An aspartate on a helix of the M67 family peptidase from a Candidatus Bathyarchaeota archaeon faces two arginines and a serine of the starting antibody Fv. Every structure and binding effect described here comes from computation rather than measurement.

Target: MFVRIRESQIKLLIDEACCRNPIEACALLFGESSKDICFVKKVVVTPNILSSAIEFQISPELIVAELKKAETEGLELVGIFHSHPTTPYPSVVDLENMKLWVNVFWLIFSLTEGKIAVHLIRNKVLEEMELEIMS

Starting Fv: VH: EVQLLESGPELVRLGASVKVSCKASGYTFTGLAMYWVKQSHGKSLEWIGYIYPYDGVTSYNQKFKGKATLTVDKSSSTAFMHLNSLTSEDSAVYYCARRDYDSDTSAIEFYWGQGTSVTVSS VL: DIVMTQAAPSVPVTPGESVSISCRSSKSLLPYYGSIRLYWFLQRPGQSPQLLIYRASSRASGVPDRFSGSGSGTAFTLRISKVEAEDVGVYYCMQLLQYPITFGGGTKLDVK

Predicted structure:
């Protein structure tokens, strides 16, 4: 299974992470999914309501509002983006939260490594997914 | 449609304070920063600082630490800049500006208020 | 602090001609990762600045294709082909690589 995202979308996410540093940046990723492919069509950069360098939270009210808006456009929540100061891998806190987000991939950008990695919990197992960046 | 409407011109005395407001219409909060910028007569633009409207996190240009204080009122979608201990060097036009983006294309957008003239008189 | 320099404070131009406006940074704006966060703004007389170019070369929404940006590292150029009377104003470059955000001194385009 892999994730397709446009270069313009990746540029926005990385730039926001850089600008928000040292606070974790976060975003909701909407699009379409099939058995083998998630295609990101819309990016909603969200406030990190914890204002923290080591964890993030998106307003539940904002999540509900954006889910409703996406539904009217025929889109679903396919992923969550956030930045880390160190590695592009889920923290212990992230792993606990990922269990609550069924079929939603996590796109994590490392500020110090300059790398993105994509993660999904499938059948209670953490998997790293492939990322395809399109023009 | 996003618009930034600043408060009107201010004529203030040396040593006084002033509070400039910037109301965002059509949008109640954003994941991106709100900036404040100074433009002195005959000079370029100077960045004062930013505030993230939702969480109130700020950062200041060192030149303006102690001079400017940035706040927001989310319920009114209004950002504020408070300038204290005014001197003639503080006479300028002050802009609020918001970095934003198109959620579908991820193209960058940048909106500016109309500017607030502050004149400090002796 | 990154110093942004626009060496020409004013450039005269005749409508229909092309012009280039230069901006240099005291430090490379090529990021370790992400985009070149170099912006161009136009401030028309009596108006607020408006965004023309972001990421050194991307046109903002609604900006005519006669405006183009180029450059990398420390040297950047805004090109205006077939200048129109409405293009009069002051052009500023701005960097958002690191705080504090800094602007060039501005280049006034004198359309004759």
């Amino acid at each position: 299974m892999f994730v397709r995202i446009r270069e313009s979308q990746i540029k926005l996410l990385i730039d926001e992470a850089c600008c928000r540093n040292p606070i974790e940046a976060c975003a909701l990723l909407f699009g379409e999914s099939s058995k083998d492919i998630c295609f990101v069509k819309k990016v909603v950069v969200t406030p990190n309501i914890l204002s923290s360098a080591i964890e993030f939270q998106i307003s539940p009210e904002l999540i509900v509002a954006e889910l409703k808006k996406a539904e009217t456009e025929g889109l679903e929540l396919v992923g969550i983006f956030h930045s880390h100061p160190t590695t592009p891998y889920p923290s212990v806190v992230d792993l606990e939260n990922m269990k609550l987000w069924v079929n939603v991939f996590w796109l994590i950008f490392s500020l110090t490594e300059g790398k993105i990695a994509v993660h999904l919990i499938r059948n209670k197992v953490l998997e790293e997914m492939e990322l395809e960046i399109m023009s | 449609e996003v618009q930034l409407l600043e408060s009107g011109p201010e004529l203030v005395r040396l040593g006084a304070s002033v509070k400039v407001s910037c109301k965002a219409s059509g949008y109640t909060f954003t994941g991106l920063a709100m900036y404040w910028v100074k433009q002195s007569h005959g000079k370029s633009l100077e960045w004062i600082g930013y505030i993230y409207p939702y969480d109130g996190v700020t950062s200041y240009n060192q030149k303006f630490k102690g001079k400017a204080t940035l706040t927001v009122d989310k319920s009114s979608s209004t950002a504020f800049m408070h300038l204290n201990s005014l001197t003639s060097e503080d006479s300028a036009v002050y802009y609020c500006a918001r970095r934003d983006y198109d959620s579908d294309t991820s193209a960058i957008e940048f909106y500016w208020g109309q500017g607030t003239s502050v004149t400090v008189s002796s | 602090d990154i110093v942004m320099t626009q060496a020409a404070p004013s450039v005269p131009v005749t409508p229909g001609e092309s012009v280039s406006i230069s901006c240099r940074s005291s430090k490379s704006l090529l990021p370790y990762y992400g985009s070149i966060r170099l912006y161009w703004f136009l401030q028309r007389p009596g108006q607020s600045p408006q965004l023309l170019i972001y990421r050194a070369s991307s046109r903002a929404s609604g900006v005519p294709d006669r405006f183009s940006g180029s450059g990398s590292g420390t040297a950047f150029t805004l090109r205006i082909s077939k200048v129109e009377a409405e293009d009069v104003g002051v052009y500023y470059c701005m960097q958002l690589l690191q705080y504090p955000i800094t602007f060039g001194g501005g280049t006034k385009l004198d359309v004759k």

Antibody residues are marked HC (heavy chain) or LC (light chain) and numbered sequentially along each chain. Unmarked residues, such as that aspartate, D15, belong to the target. Each mutant is made from and compared with the reference, the best design so far.

## Mutant 1

HC V57L/HC Y101F/LC R55Y alters a valine touching I23, a tyrosine that lies against L12 and V45 and hydrogen-bonds to the V45 backbone, and an arginine that touches K11 and pairs with D15. With these mutations, the predicted hold on the target loosens sharply. No reliable pose emerges, and the missing hydroxyl and missing charge are both plausible causes.

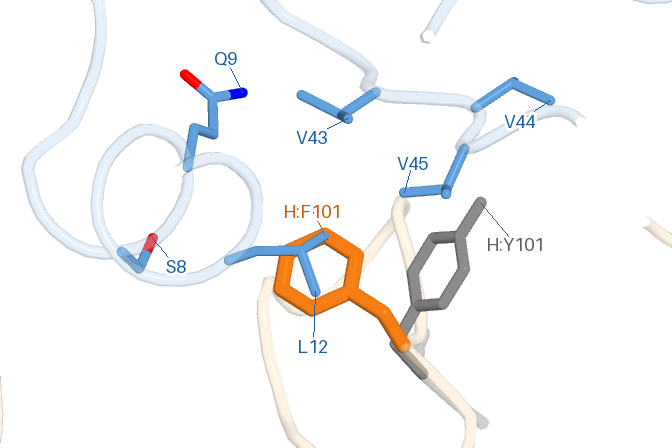
HC Y101F is overlaid on the reference pose, with the old side chain gray, the new one orange and target residues, including L12, V43 and V45, blue. In every panel, a dashed line is a polar contact in that particular model; the text follows the consensus of the predictions, so the two can differ.

## Mutant 2

In HC S106Y/LC Y33R/LC S35G, the first position originally touches S8, Q9 and L12, the second meets F109, L111 and G114, and the third hydrogen-bonds to D15. This mutant is computed to bind far more weakly than the reference. Its placement is uncertain, but crowding, charge on a nonpolar patch or a lost hydrogen bond could each contribute.

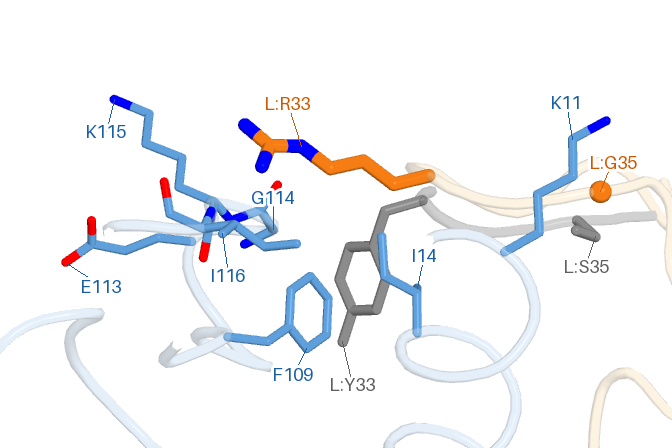
LC Y33R/LC S35G is laid onto the reference pose near K11, I14, F109 and G114.

## Mutant 3

HC Y101D changes only the tyrosine on L12 and V45. The model suggests that it leaves the Fv binding much less tightly. No dependable pose results. Aspartate is probably too short and too polar to cover these nonpolar side chains.

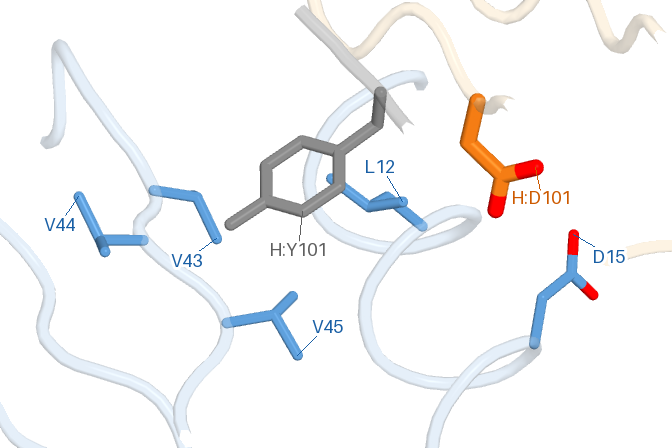
HC Y101D is shown with L12, D15 and V43 to V45.

## Mutant 4

HC R99S/HC S106Y/LC R37M replaces the arginines paired with E16 and D15, along with the serine against S8, Q9 and L12. In silico, the combination should greatly lower affinity. New contacts cannot be assigned, though removing two positive charges opposite acidic residues is a likely cost, as is the bulky tyrosine.

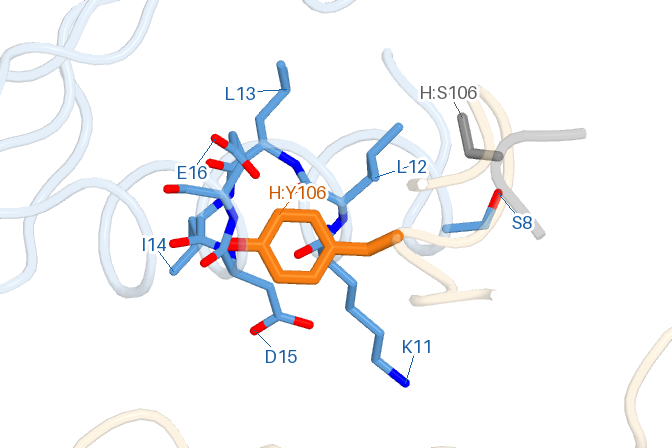
HC S106Y is superimposed on the reference pose beside S8, K11 and L12.

## Mutant 5

HC F29Y/LC R37Q/LC L96Q changes a phenylalanine on L62, an arginine salt-bridged to D15 and a leucine on C19. With these installed, the Fv is expected to prove a superior binder, and it becomes the reference.

LC Q37 hydrogen-bonds to D15 and reaches C18, LC Q96 stays on C19, and HC Y29 has no stable partner in this model. LC Y32 gains contact with I14, F109 and G114, while LC Y33 loses its backbone bond to L111. A neutral donor apparently suffices at LC 37, but no single mutation can be credited.

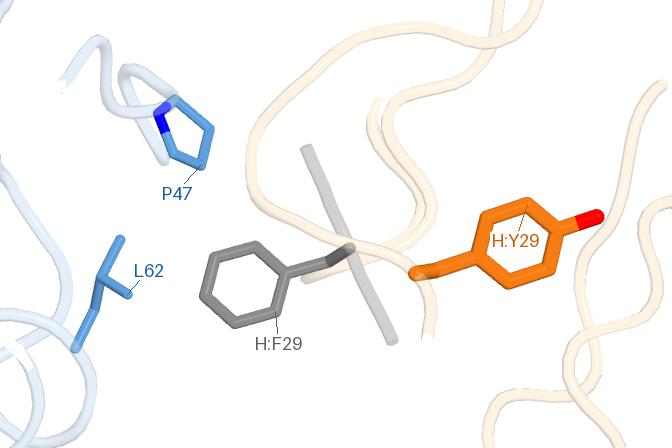
HC F29Y appears with P47 and L62.

## Mutant 6

HC Y54P/HC R99Y/LC Q96L replaces a tyrosine on P47, S59 and L62, the arginine paired with E16, and the glutamine on C19. With these changes, the modelled grip slackens greatly. The pose is unresolved. Proline may distort its loop, and tyrosine cannot supply the salt bridge.

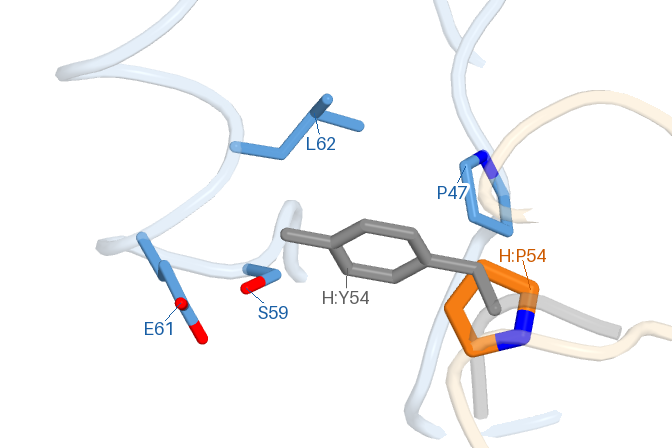
HC Y54P is set on the reference pose near P47, S59 and L62.

## Mutant 7

HC Y52K exchanges a tyrosine that hydrogen-bonds to E16 and rests against R20. This mutant is predicted to bind far more weakly than the reference. No trustworthy pose is found. Although lysine could in principle pair with E16, it probably suits the neighboring R20 less well than a neutral ring does.

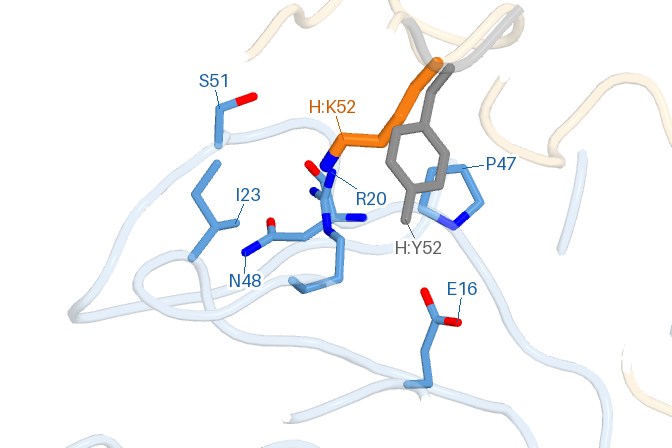
HC Y52K is overlaid on the reference pose with E16, R20 and P47.

## Mutant 8

HC Y52R puts arginine at the same position by E16 and R20. By prediction, it leaves the Fv binding much less tightly. The geometry is again uncertain, but both substitutions fit a preference for an uncharged aromatic residue beside R20.

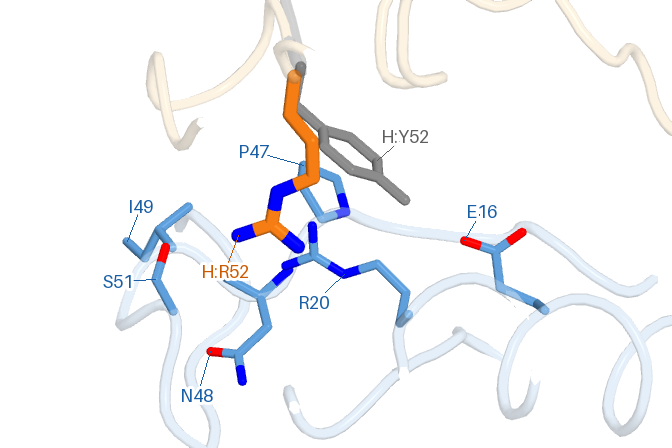
HC Y52R is laid onto the reference pose among E16, R20, P47 and I49.

## Mutant 9

HC L32I/HC Y35H/HC Y101R alters a leucine on V45, a tyrosine grazing C19, and the tyrosine on L12 and V45. In silico, these mutations should lower affinity steeply. No clear pose remains. Placing charge on the nonpolar patch may be costly, although that effect is not isolated here.

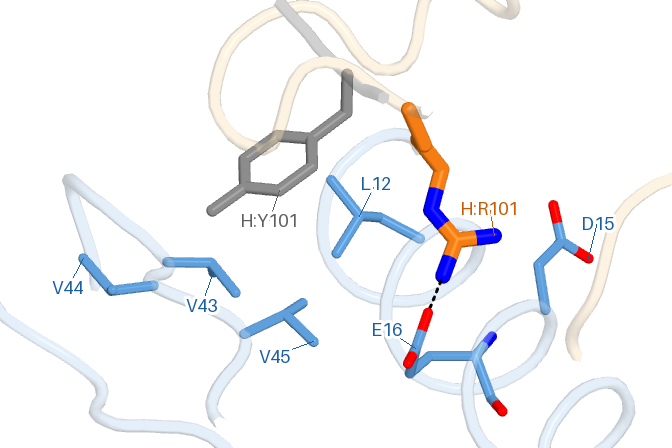
HC Y101R is shown with L12, D15, E16 and V45.

## Mutant 10

HC Y101M substitutes a flexible, nonpolar chain for the tyrosine that covers L12 and bonds to the V45 backbone. With it installed, the Fv is expected to be a far inferior binder. It cannot be placed reliably. Hydrophobicity alone seems insufficient, and every replacement tried here lacks tyrosine's combination of ring and hydroxyl.

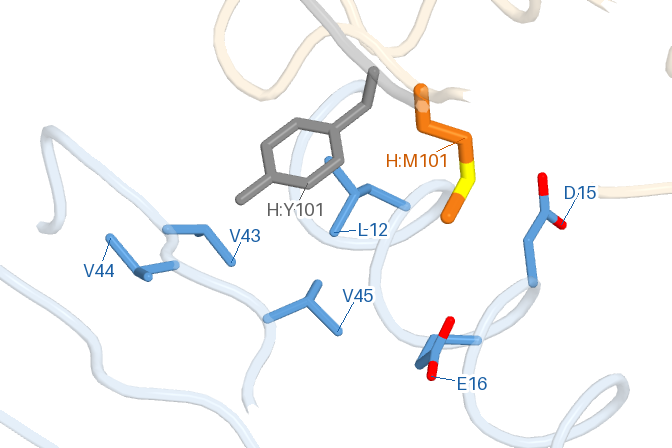
HC Y101M appears beside L12 and V43 to V45.

## Mutant 11

LC R55K changes the arginine that lies along K11 and forms a salt bridge with D15. With lysine there, the computed hold loosens drastically. No firm pose is available to explain why. Since charge is conserved, arginine's reach and flat, hydrogen-bonding guanidinium group probably matter.

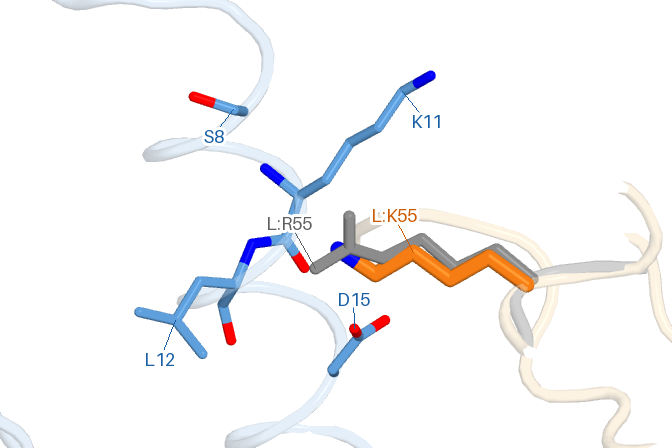
LC R55K is superimposed on the reference pose near K11 and D15.

## Mutant 12

HC D55T replaces an aspartate that pairs with R20 in the starting design but touches only I49 in the reference. This mutant is predicted to bind more strongly, and it is carried forward.

HC T55 touches both P47 and I49, as HC Y54 leaves P47. R20 gains a hydrogen bond from HC Y35 and packing from HC Y50, though it also comes near the like charge of HC R99. Threonine's methyl group plausibly suits proline and isoleucine better than a carboxylate does.

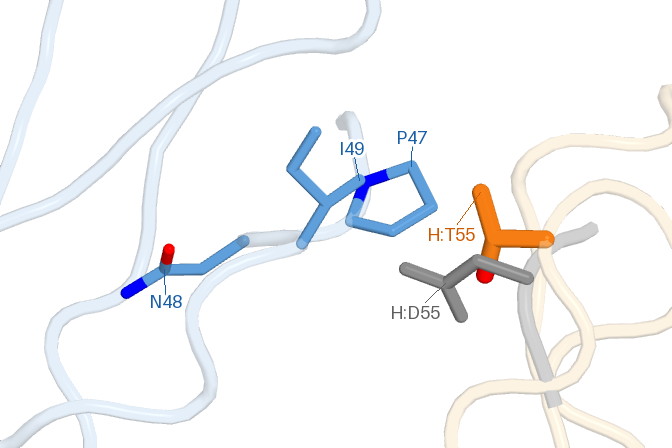
HC D55T is shown with P47, N48 and I49.

## Mutant 13

HC Y35D/HC R99Y/LC Q96M changes the tyrosine now bonded to R20, the arginine paired with E16, and the glutamine on C19. The model suggests that this leaves the Fv binding far less tightly.

The pose shifts. HC D35 finds no lasting contact, while HC Y99 and LC M96 merely brush L12 and C19, respectively. HC Y29 loses the contacts with V44 and V45 that it has in the reference. New hydrogen bonds to S8 and Q9 apparently cannot offset the release of E16 and R20.

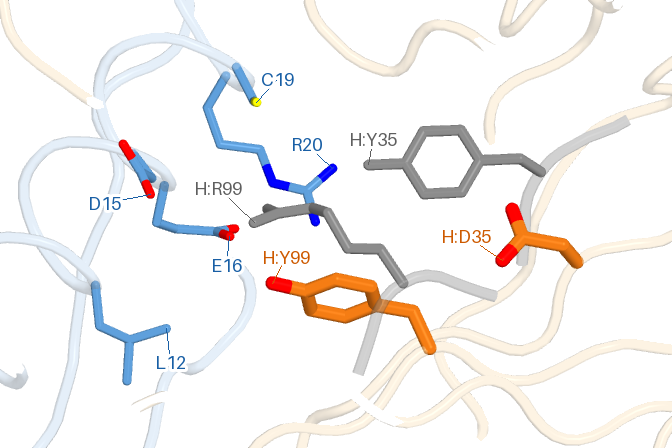
HC Y35D/HC R99Y appears with L12, E16, C19 and R20.

## Mutant 14

HC Y54H/LC Y99N/LC I101P replaces a tyrosine bonded to the L62 backbone, another skimming C19 and N21, and an isoleucine just reaching C19. In silico, the combination should raise affinity, and it becomes the reference.

LC N99 hydrogen-bonds to the backbones of C19 and N21, whereas HC H54 and LC P101 make no persistent contact. HC R99 adds a salt bridge to D15, touches C19 and is no longer close to R20. The new bonds and better charge arrangement may explain the gain, though the three mutations are not separated.

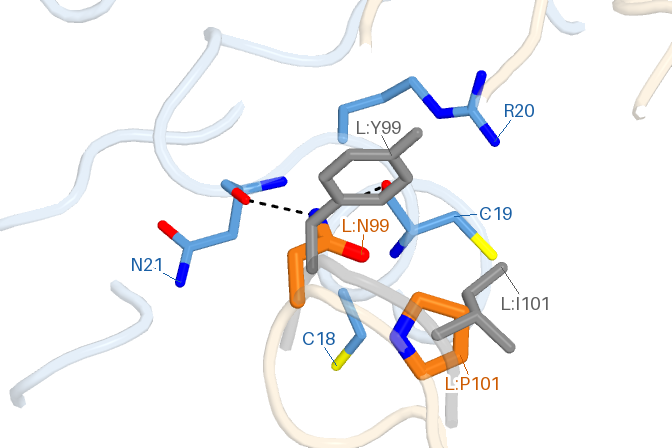
LC Y99N/LC I101P is shown with C18, C19, R20 and N21.

## Mutant 15

HC Y35H/HC Y52H/HC S106T alters both tyrosines bonded to R20 and the serine on S8 and L12. With these installed, the Fv is expected to prove a much poorer binder.

HC H35 loses R20 and only grazes C19, while HC H52 keeps its bond to R20 and HC T106 adds one to the S8 backbone. HC R99 loses its salt bridge with D15. These losses may outweigh the gain, but the contacts hardly explain so large a drop.

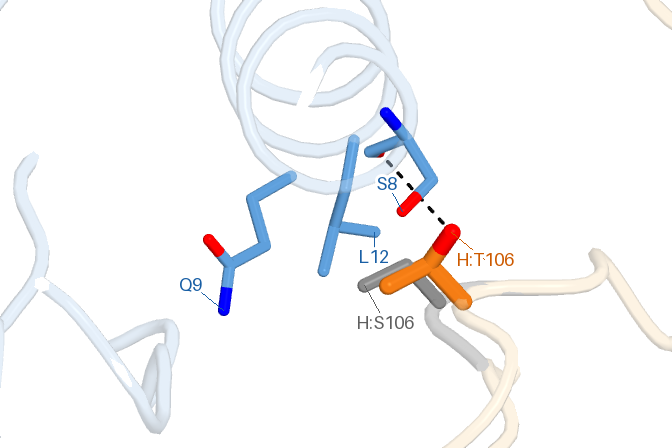
HC S106T appears beside S8, Q9 and L12.

## What the site favors

The best design is mutant 14, which carries HC F29Y/HC Y54H/HC D55T and LC R37Q/LC L96Q/LC Y99N/LC I101P. It is predicted to bind far more strongly than the start, through a confidently modelled interface.

Final Fv: VH: EVQLLESGPELVRLGASVKVSCKASGYTYTGLAMYWVKQSHGKSLEWIGYIYPHTGVTSYNQKFKGKATLTVDKSSSTAFMHLNSLTSEDSAVYYCARRDYDSDTSAIEFYWGQGTSVTVSS VL: DIVMTQAAPSVPVTPGESVSISCRSSKSLLPYYGSIQLYWFLQRPGQSPQLLIYRASSRASGVPDRFSGSGSGTAFTLRISKVEAEDVGVYYCMQQLQNPPTFGGGTKLDVK

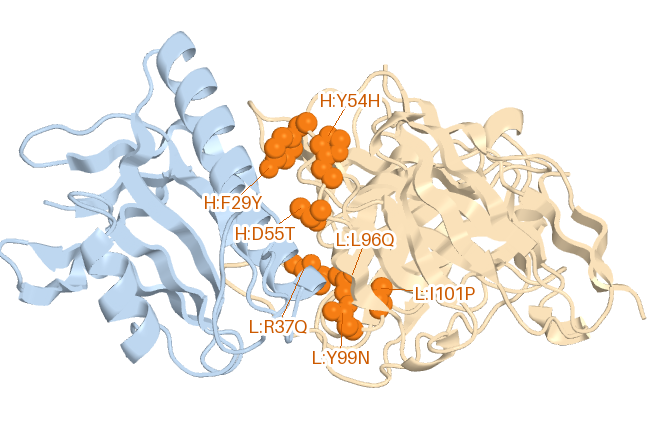
The final complex shows the target in pale blue and the Fv in pale orange, with side chains that differ from the start as orange spheres.

The predictions favor arginines facing the acidic helix, with LC R55 on D15 and HC R99 on D15 and E16, supported by the neutral donors LC S35 and LC Q37. Single mutations give the firmest support to LC R55 and to two tyrosines, HC Y101 on L12 and V45 and HC Y52 beside R20. In the final model, HC Y35 also bonds to R20, and LC Y32 and LC Y33 cover the nonpolar surface around I14, F109 and I116.

On the target's loops, the predictions prefer compact, neutral side chains: HC T55 against I49 and, on less direct evidence, LC N99 at the backbone of C19 and N21. They argue against positive charge at HC 52, and less conclusively against bulk at HC 106. They also disfavor substitutes that keep only charge or hydrophobicity, such as lysine at LC 55 or methionine at HC 101, where shape and hydrogen bonding appear to count as well.